Scientist: The target is an MmcQ/YjbR family DNA-binding protein from Bacillota. Where on it does our binder, a nanobody, sit?

The target sequence is: MGAPGKSQRERVADYALEVYGTEPEYLWENDPSGVFRHPASKKWYSIVMNVSRERLGLEGPGSVEILNVKCGPLLAGSLLEQKGFLPAYHMSKGNWVSVLLDGTLEDGEIFPLLDLSYENVSPKARRRSKKEDAEER

The starting binder is: EVQLVESGGGLVQPGGSLRLSCTASGMRYYMRNGGWYRQAPGNQRELAATIITKFITNYADSVKGRFTISRDKNTVYLQMNSLKPEDTAVYYCHLIRRARGGRRESYWGQGTQVTVSS

Here is the predicted structure of the unmutated complex.
């Protein structure tokens, strides 16, 4: 069998390794779900899962891979109006969305969302400046 | 090394249109953010528009409804319609990427002049 090209799930993992220095963690026996954990905060910035189409409310048999990203409630609502996004599976629907990894979206649309999710779970102490603190007083 | 090439500026009459473009070369991965900032003489540089994906854009109030930002991979476009004399400025392309190790790297273009005049 000739090897097919890399799947979108594989390209996401490649991106995370090269850019963030992280590999997916497989926390559950016989579950292919991969958890992406921020190296500083130790919080999950994403999770890739293989989920039946039926459980996702999609037509047709079989399963599809999804990428859960944390984006907050305003962006989550906006994204759910677009093709390639589903209500979060497994995660809080108020702050997360599920992204189809079936080619509906190109990598260039997915990787920036993963970056945002990574930032959303980064340590918060580094986000405030002395100027912002002064302006609060 | 990342390099930005801007184009599309020029002189146009009020009510006219221009399309700015900015292409990044030397990038291994797609940019995280693209944007256009502008600076009129005697003023501070200000945001005009930003884009993360085609679904995530932001505009200064002064340009909403008239300007449209878009991207194709590492090229960022600004379609400027219904131009006003107040839009006269040097427009700077701004790109952000994440480098190895998660650091943000910021890149600026050289600027392109847009002049809206009768």
């Amino acid at each position: 069998m000739g090897a097919p090209g890399k799947s979108q799930r594989e390209r996401v993992a490649d991106y995370a390794l090269e850019v963030y220095g992280t590999e997916p963690e497989y926390l559950w026996e016989n579950d292919p779900s991969g958890v992406f954990r921020h190296p500083a905060s130790k919080k999950w910035y994403s999770i890739v899962m293989n989920v039946s189409r039926e459980r996702l409310g999609l037509e047709g048999p079989g399963s599809v891979e999804i990428l859960n990203v944390k984006c907050g409630p305003l962006l989550a609502g906006s994204l759910l109006e677009q093709k390639g996004f589903l209500p979060a599976y497994h995660m809080s629907k108020g702050n997360w969305v599920s992204v189809l990894l079936d080619g509906t979206l190109e990598d260039g649309e997915i990787f920036p969302l993963l970056d945002l999710s990574y930032e959303n779970v980064s340590p918060k102490a580094r986000r405030r400046s002395k100027k912002e603190d002064a302006e609060e007083r | 090394e990342v390099q930005l090439v801007e184009s599309g500026g020029g002189l146009v009459q009020p009510g006219g249109s221009l399309r700015l473009s900015c292409t990044a070369s030397g990038m291994r991965y797609y940019m995280r953010n693209g944007g256009w900032y502008r600076q009129a003489p005697g003023n501070q540089r200000e945001l005009a528009a930003t884009i993360i994906t085609k679904f995530i854009t932001n505009y200064a109030d002064s340009v909403k409804g008239r300007f449209t930002i878009s991207r194709d991979k590492n090229t960022v476009y600004l379609q400027m319609n219904s131009l006003k004399p107040e839009d006269t400025a040097v427009y700077y392309c701004h790109l952000i990427r994440r480098a190895r190790g998660g650091r943000r790297e910021s890149y600026w273009g050289q600027g392109t002049q847009v002049t809206v005049s009768s």

Colleague: The site is mostly helical, mixing acidic target residues such as Glu18, Glu109 and Glu119 with nonpolar ones such as Val19, Leu79 and Phe111. Every structure and binding effect we discuss is computed, not measured. Numbering runs sequentially along each chain and follows no antibody scheme. Each step is compared with the baseline, the best design so far.

Scientist: What happens with tyrosine in place of the binder's Phe55, in CDR2, and lysine in place of Arg98, in CDR3?

Colleague: The pair underperforms in silico. Neither this variant nor the starting binder can be placed reliably on the target, so contacts offer no explanation.

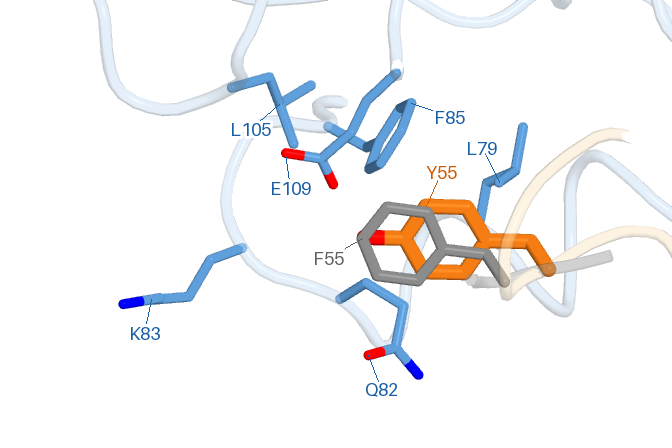
Tyrosine (orange) in place of Phe55 (gray), with target residues including Leu79, Gln82 and Phe85 (blue). Each close-up shows one of several predicted models, with close polar atoms joined by dashes; the text counts only contacts that most of the models share.

Scientist: And tyrosine in place of Lys54, in CDR2?

Colleague: That is a predicted loss. Removing a positive charge may be costly against an acidic site, but the binder's placement remains too uncertain to say.

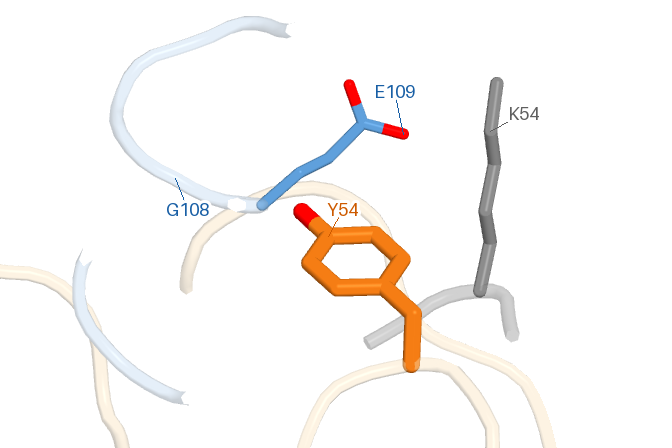
Tyrosine in place of Lys54, with target Gly108 and Glu109.

Scientist: What about tyrosine in place of Arg32, in CDR1?

Colleague: It is predicted to be advantageous and enters the baseline. The binder now has a credible pose, with Tyr32 against target Asp115 and Leu116. An aromatic ring plausibly covers this helix surface better than a flexible, charged chain.

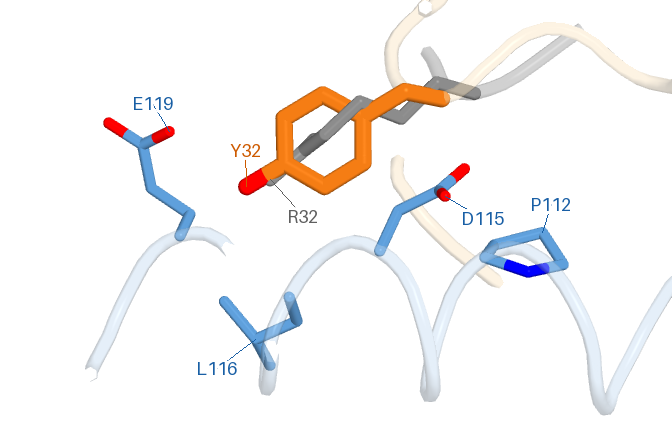
Tyrosine in place of Arg32, with target Pro112, Asp115, Leu116 and Glu119.

Scientist: How does arginine in place of Lys54 fare?

Colleague: It is predicted to be tolerated, without gain, so lysine stays. Both form a salt bridge with target Glu109, suggesting that either positive group serves. Elsewhere, binder Arg98 stops packing against target Glu119.

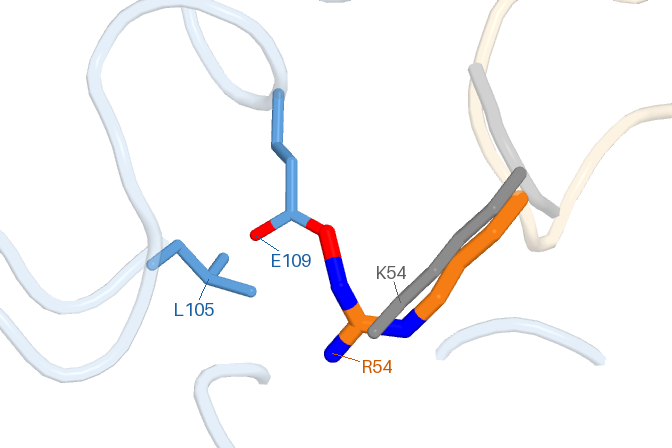
Arginine in place of Lys54, with target Leu105 and Glu109.

Scientist: And next door in CDR2, leucine in place of Thr53?

Colleague: The modelled interaction gets much weaker. Threonine rests against target Pro112 and Leu113, whereas leucine leaves no dependable pose. It may be too large for the space, or the hydroxyl may be missed.

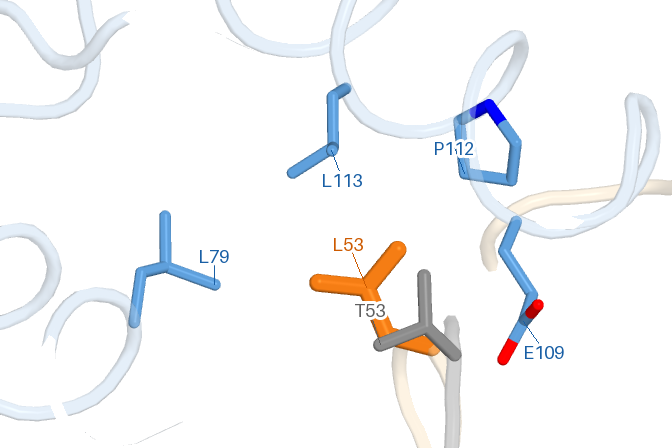
Leucine in place of Thr53, with target Leu79, Glu109, Pro112 and Leu113.

Scientist: What of methionine in place of Arg98 with glycine in place of Ala99, both in CDR3?

Colleague: This step brings a large predicted gain, and both mutations are carried forward. Methionine lies against target Asp115, Tyr118 and Glu119 as arginine does, but without the salt bridge to Glu119. Position 99 only grazes target Val19 either way. Binder Arg104 gains contact with target Glu119, while binder Ile52 leaves target Pro112. Packing may matter more than charge at position 98, though neither mutation can be credited alone.

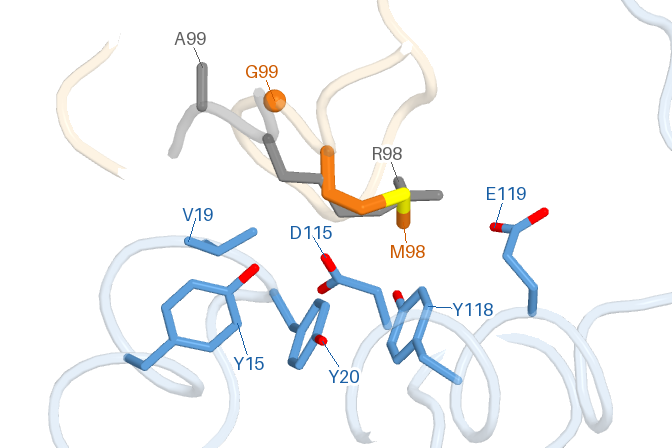
Methionine in place of Arg98 and glycine in place of Ala99, with target residues including Val19, Asp115, Tyr118 and Glu119.

Scientist: Staying in CDR3, what about tyrosine in place of Ile96 and phenylalanine in place of Gly102?

Colleague: Together they are predicted to be damaging. Position 96 has no lasting target contact in either form. Gly102 makes a backbone-to-backbone hydrogen bond with target Val19, whereas phenylalanine reaches target His38, Ala40 and Pro123. The pose shifts, and binder Gly101 loses its own bond to Val19. The new contacts seem not to repay those losses.

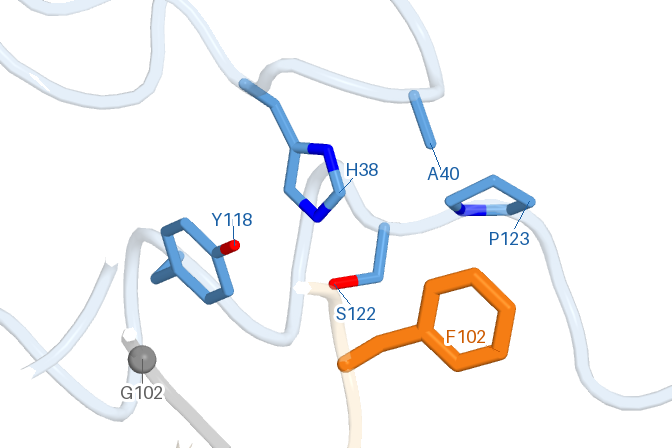
Phenylalanine in place of Gly102, with the old binder overlaid on the new pose and target residues including His38, Ala40 and Pro123.

Scientist: And valine in place of Ile96?

Colleague: It outperforms the baseline in silico and is kept. Valine has no steady contact with the target either, but binder Tyr30, Ile52 and Thr53 gain contacts with target Asp107, Pro112 and Glu109, respectively. The smaller side chain may act indirectly, by changing how the loops settle.

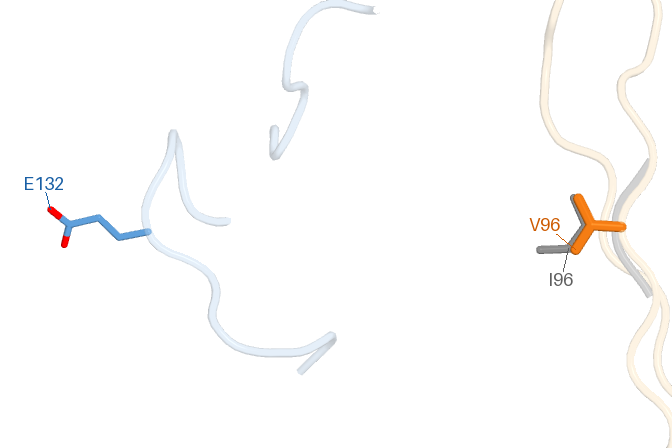
Valine in place of Ile96, with target Glu132.

Scientist: What comes of tyrosine in place of Thr53 plus tyrosine in place of Arg104, in CDR3?

Colleague: The modelled interaction gets weaker. Tyr53 adds contacts with target Leu79 and Pro112 and a hydrogen bond to the Glu109 backbone. Tyr104 trades a salt bridge with target Glu119 for a hydrogen bond. The binder moves, gaining other CDR2 contacts while its Arg28 and Tyr29 lose target Glu18. Either mutation could be responsible, and extra contact in one loop can come at another's expense.

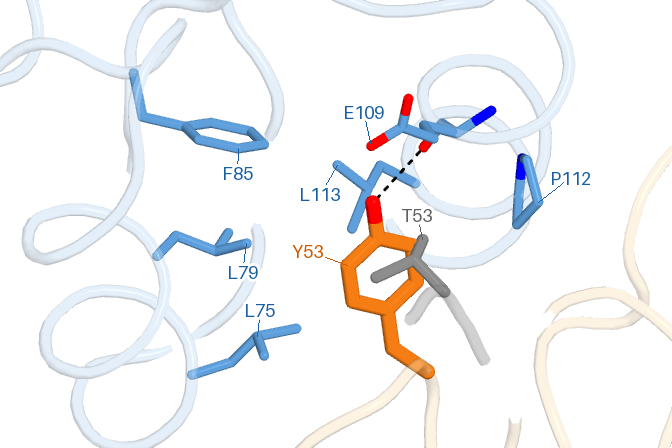
Tyrosine in place of Thr53, with target residues including Leu79, Glu109, Pro112 and Leu113.

Scientist: How about arginine in place of Lys54 together with tyrosine in place of Gly102?

Colleague: The predicted loss is large. Position 54 exchanges packing and a backbone hydrogen bond with target Glu109 for a salt bridge. Tyr102 keeps the backbone bond to target Val19 and adds contacts with Tyr20, Asp115 and Tyr118. However, binder Arg28, Tyr29 and Tyr32 lose their packing against target Glu18, Phe111 and Glu119, respectively. Loosening CDR1 may be the cost, though this step does not separate the mutations.

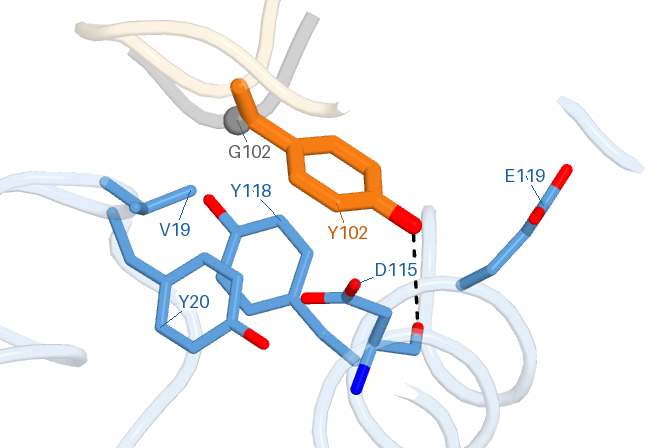
Tyrosine in place of Gly102, with target residues including Val19, Tyr20, Asp115 and Tyr118.

Scientist: What does arginine in place of Tyr30 do in CDR1?

Colleague: It underperforms in silico. Tyrosine lies across target Asp107, Gly108 and Phe111. Arginine keeps only Gly108 of those and forms a salt bridge with target Glu106. The pose shifts, with contacts both gained and lost elsewhere. The ring's broad surface probably suits this patch better than an added charge.

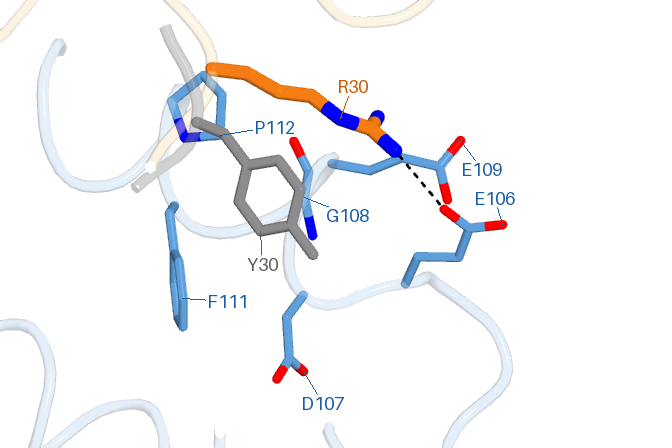
Arginine in place of Tyr30, with target residues including Glu106, Asp107, Gly108 and Phe111.

Scientist: And leucine in place of Tyr29, also in CDR1, with tyrosine in place of Gly99?

Colleague: That is predicted to be severely damaging. Tyr29 nestles against target Tyr15, Glu18, Val19 and Phe111 and hydrogen-bonds to Glu18. Leucine holds none of these, Tyr99 still only brushes target Val19, and the binder shifts. Losing the ring is a plausible cause, but bulk at position 99 may contribute.

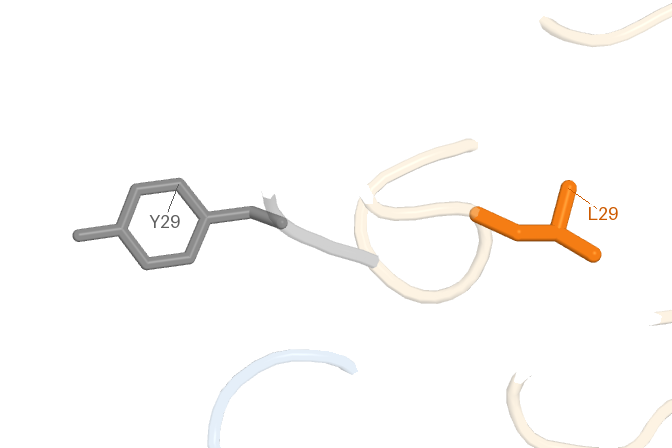
Leucine in place of Tyr29, with the old binder overlaid on the new pose and no target residue near enough to draw.

Scientist: What about glutamine in place of Asn33, in CDR1, and alanine in place of Gly99?

Colleague: The modelled interaction gets stronger, so both join the baseline, restoring the original Ala99. Neither residue at 33 steadily touches the target, and position 99 still just skims target Val19. Binder Lys54 gains a salt bridge with target Glu109, which loses its other contacts with binder Thr53 and Lys54. These changes do not clearly explain the gain.

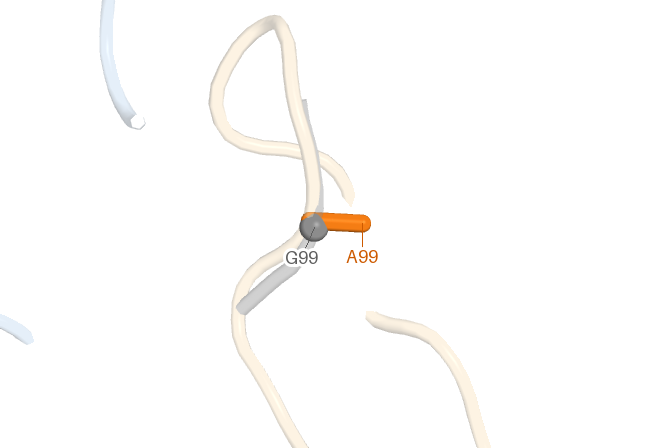
Alanine in place of Gly99, with no target residue near enough to draw.

Scientist: How does tryptophan in place of Tyr32 do?

Colleague: It underperforms badly in silico. Tryptophan keeps tyrosine's packing against target Asp115, Leu116 and Glu119 and adds Pro112, but loses the hydrogen bond to Glu119. The position seems to favor tyrosine's hydroxyl, its size, or both.

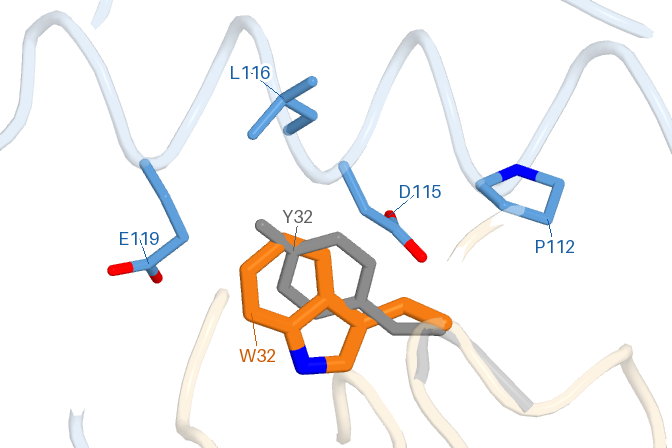
Tryptophan in place of Tyr32, with target Pro112, Asp115, Leu116 and Glu119.

Scientist: And arginine in place of Lys54 on this baseline?

Colleague: The modelled interaction is essentially unchanged, and lysine remains. Either side chain pairs with target Glu109, which again points to charge over shape.

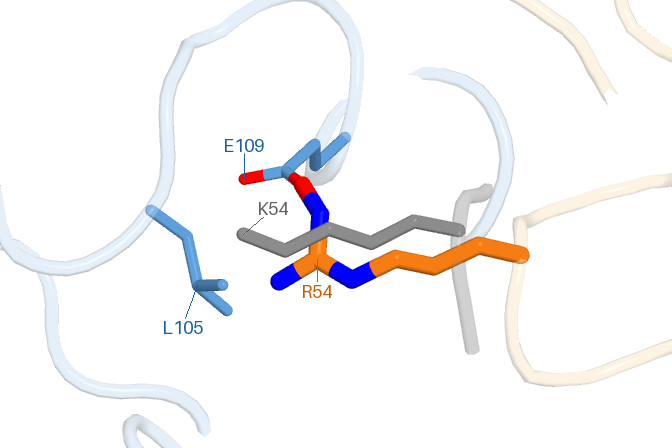
Arginine in place of Lys54, with target Leu105 and Glu109.

Scientist: What happens with glutamate in place of Tyr29 and phenylalanine in place of Thr53?

Colleague: They give a large predicted loss. Glutamate gives up all of tyrosine's contacts and scarcely reaches target Gly108. Phe53 keeps target Leu113 and adds Leu79. The pose shifts, and binder Arg28, Tyr30 and Ile52 lose contacts. A negative charge probably fits poorly near target Glu18, and bulk at position 53 may add to the harm.

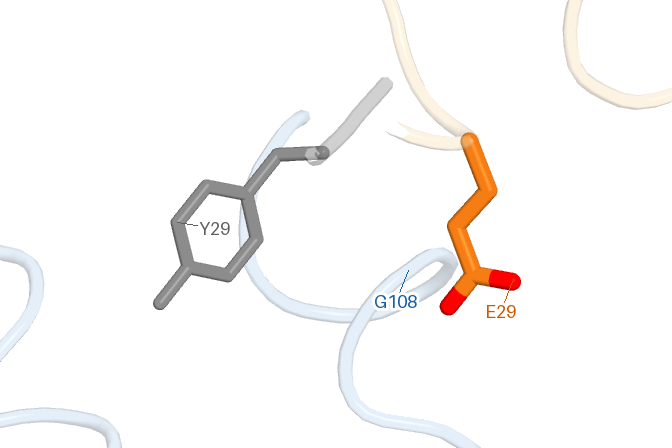
Glutamate in place of Tyr29, with target Gly108 and the old binder overlaid on the new pose.

Scientist: Which design is best overall?

Colleague: The one with tyrosine in place of Arg32, glutamine in place of Asn33, valine in place of Ile96 and methionine in place of Arg98. It far outperforms the start in silico, and its interface is predicted with confidence.

Its sequence is: EVQLVESGGGLVQPGGSLRLSCTASGMRYYMYQGGWYRQAPGNQRELAATIITKFITNYADSVKGRFTISRDKNTVYLQMNSLKPEDTAVYYCHLVRMARGGRRESYWGQGTQVTVSS

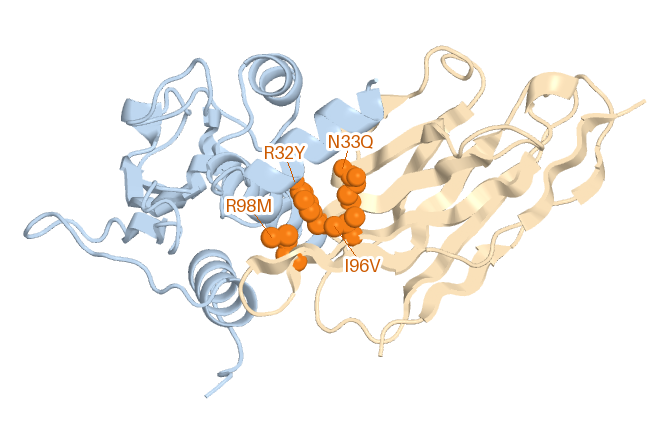
The final complex, with the target pale blue, the binder pale orange and side chains that differ from the start as orange spheres.

Scientist: So what does this target want from a binder?

Colleague: The predictions favor tyrosines in CDR1: Tyr29 at target Tyr15, Glu18, Val19 and Phe111, Tyr30 over target Asp107 and Gly108, and Tyr32 hydrogen-bonded to target Glu119. Positive binder residues Arg28, Lys54 and Arg104 pair with target Glu18, Glu109 and Glu119, respectively, and arginine serves about equally well at 54.

In CDR2, they favor a small Thr53 beside nonpolar residues, with binder Ile52 on target Pro112, binder Phe55 among target Leu79, Gln82, Phe85 and Leu105, and binder Ile56 on target Leu75. In CDR3, the favored design has valine at 96, methionine at 98 against target Tyr20 and Tyr118, a small residue at 99, and glycines at 101 and 102 bonding to the backbone of target Val19.

The predictions argue against replacing the CDR1 tyrosines or removing the charge at 54. They also disfavor bulk at 53, 99 and 102, though the evidence for the last two comes only from paired mutations.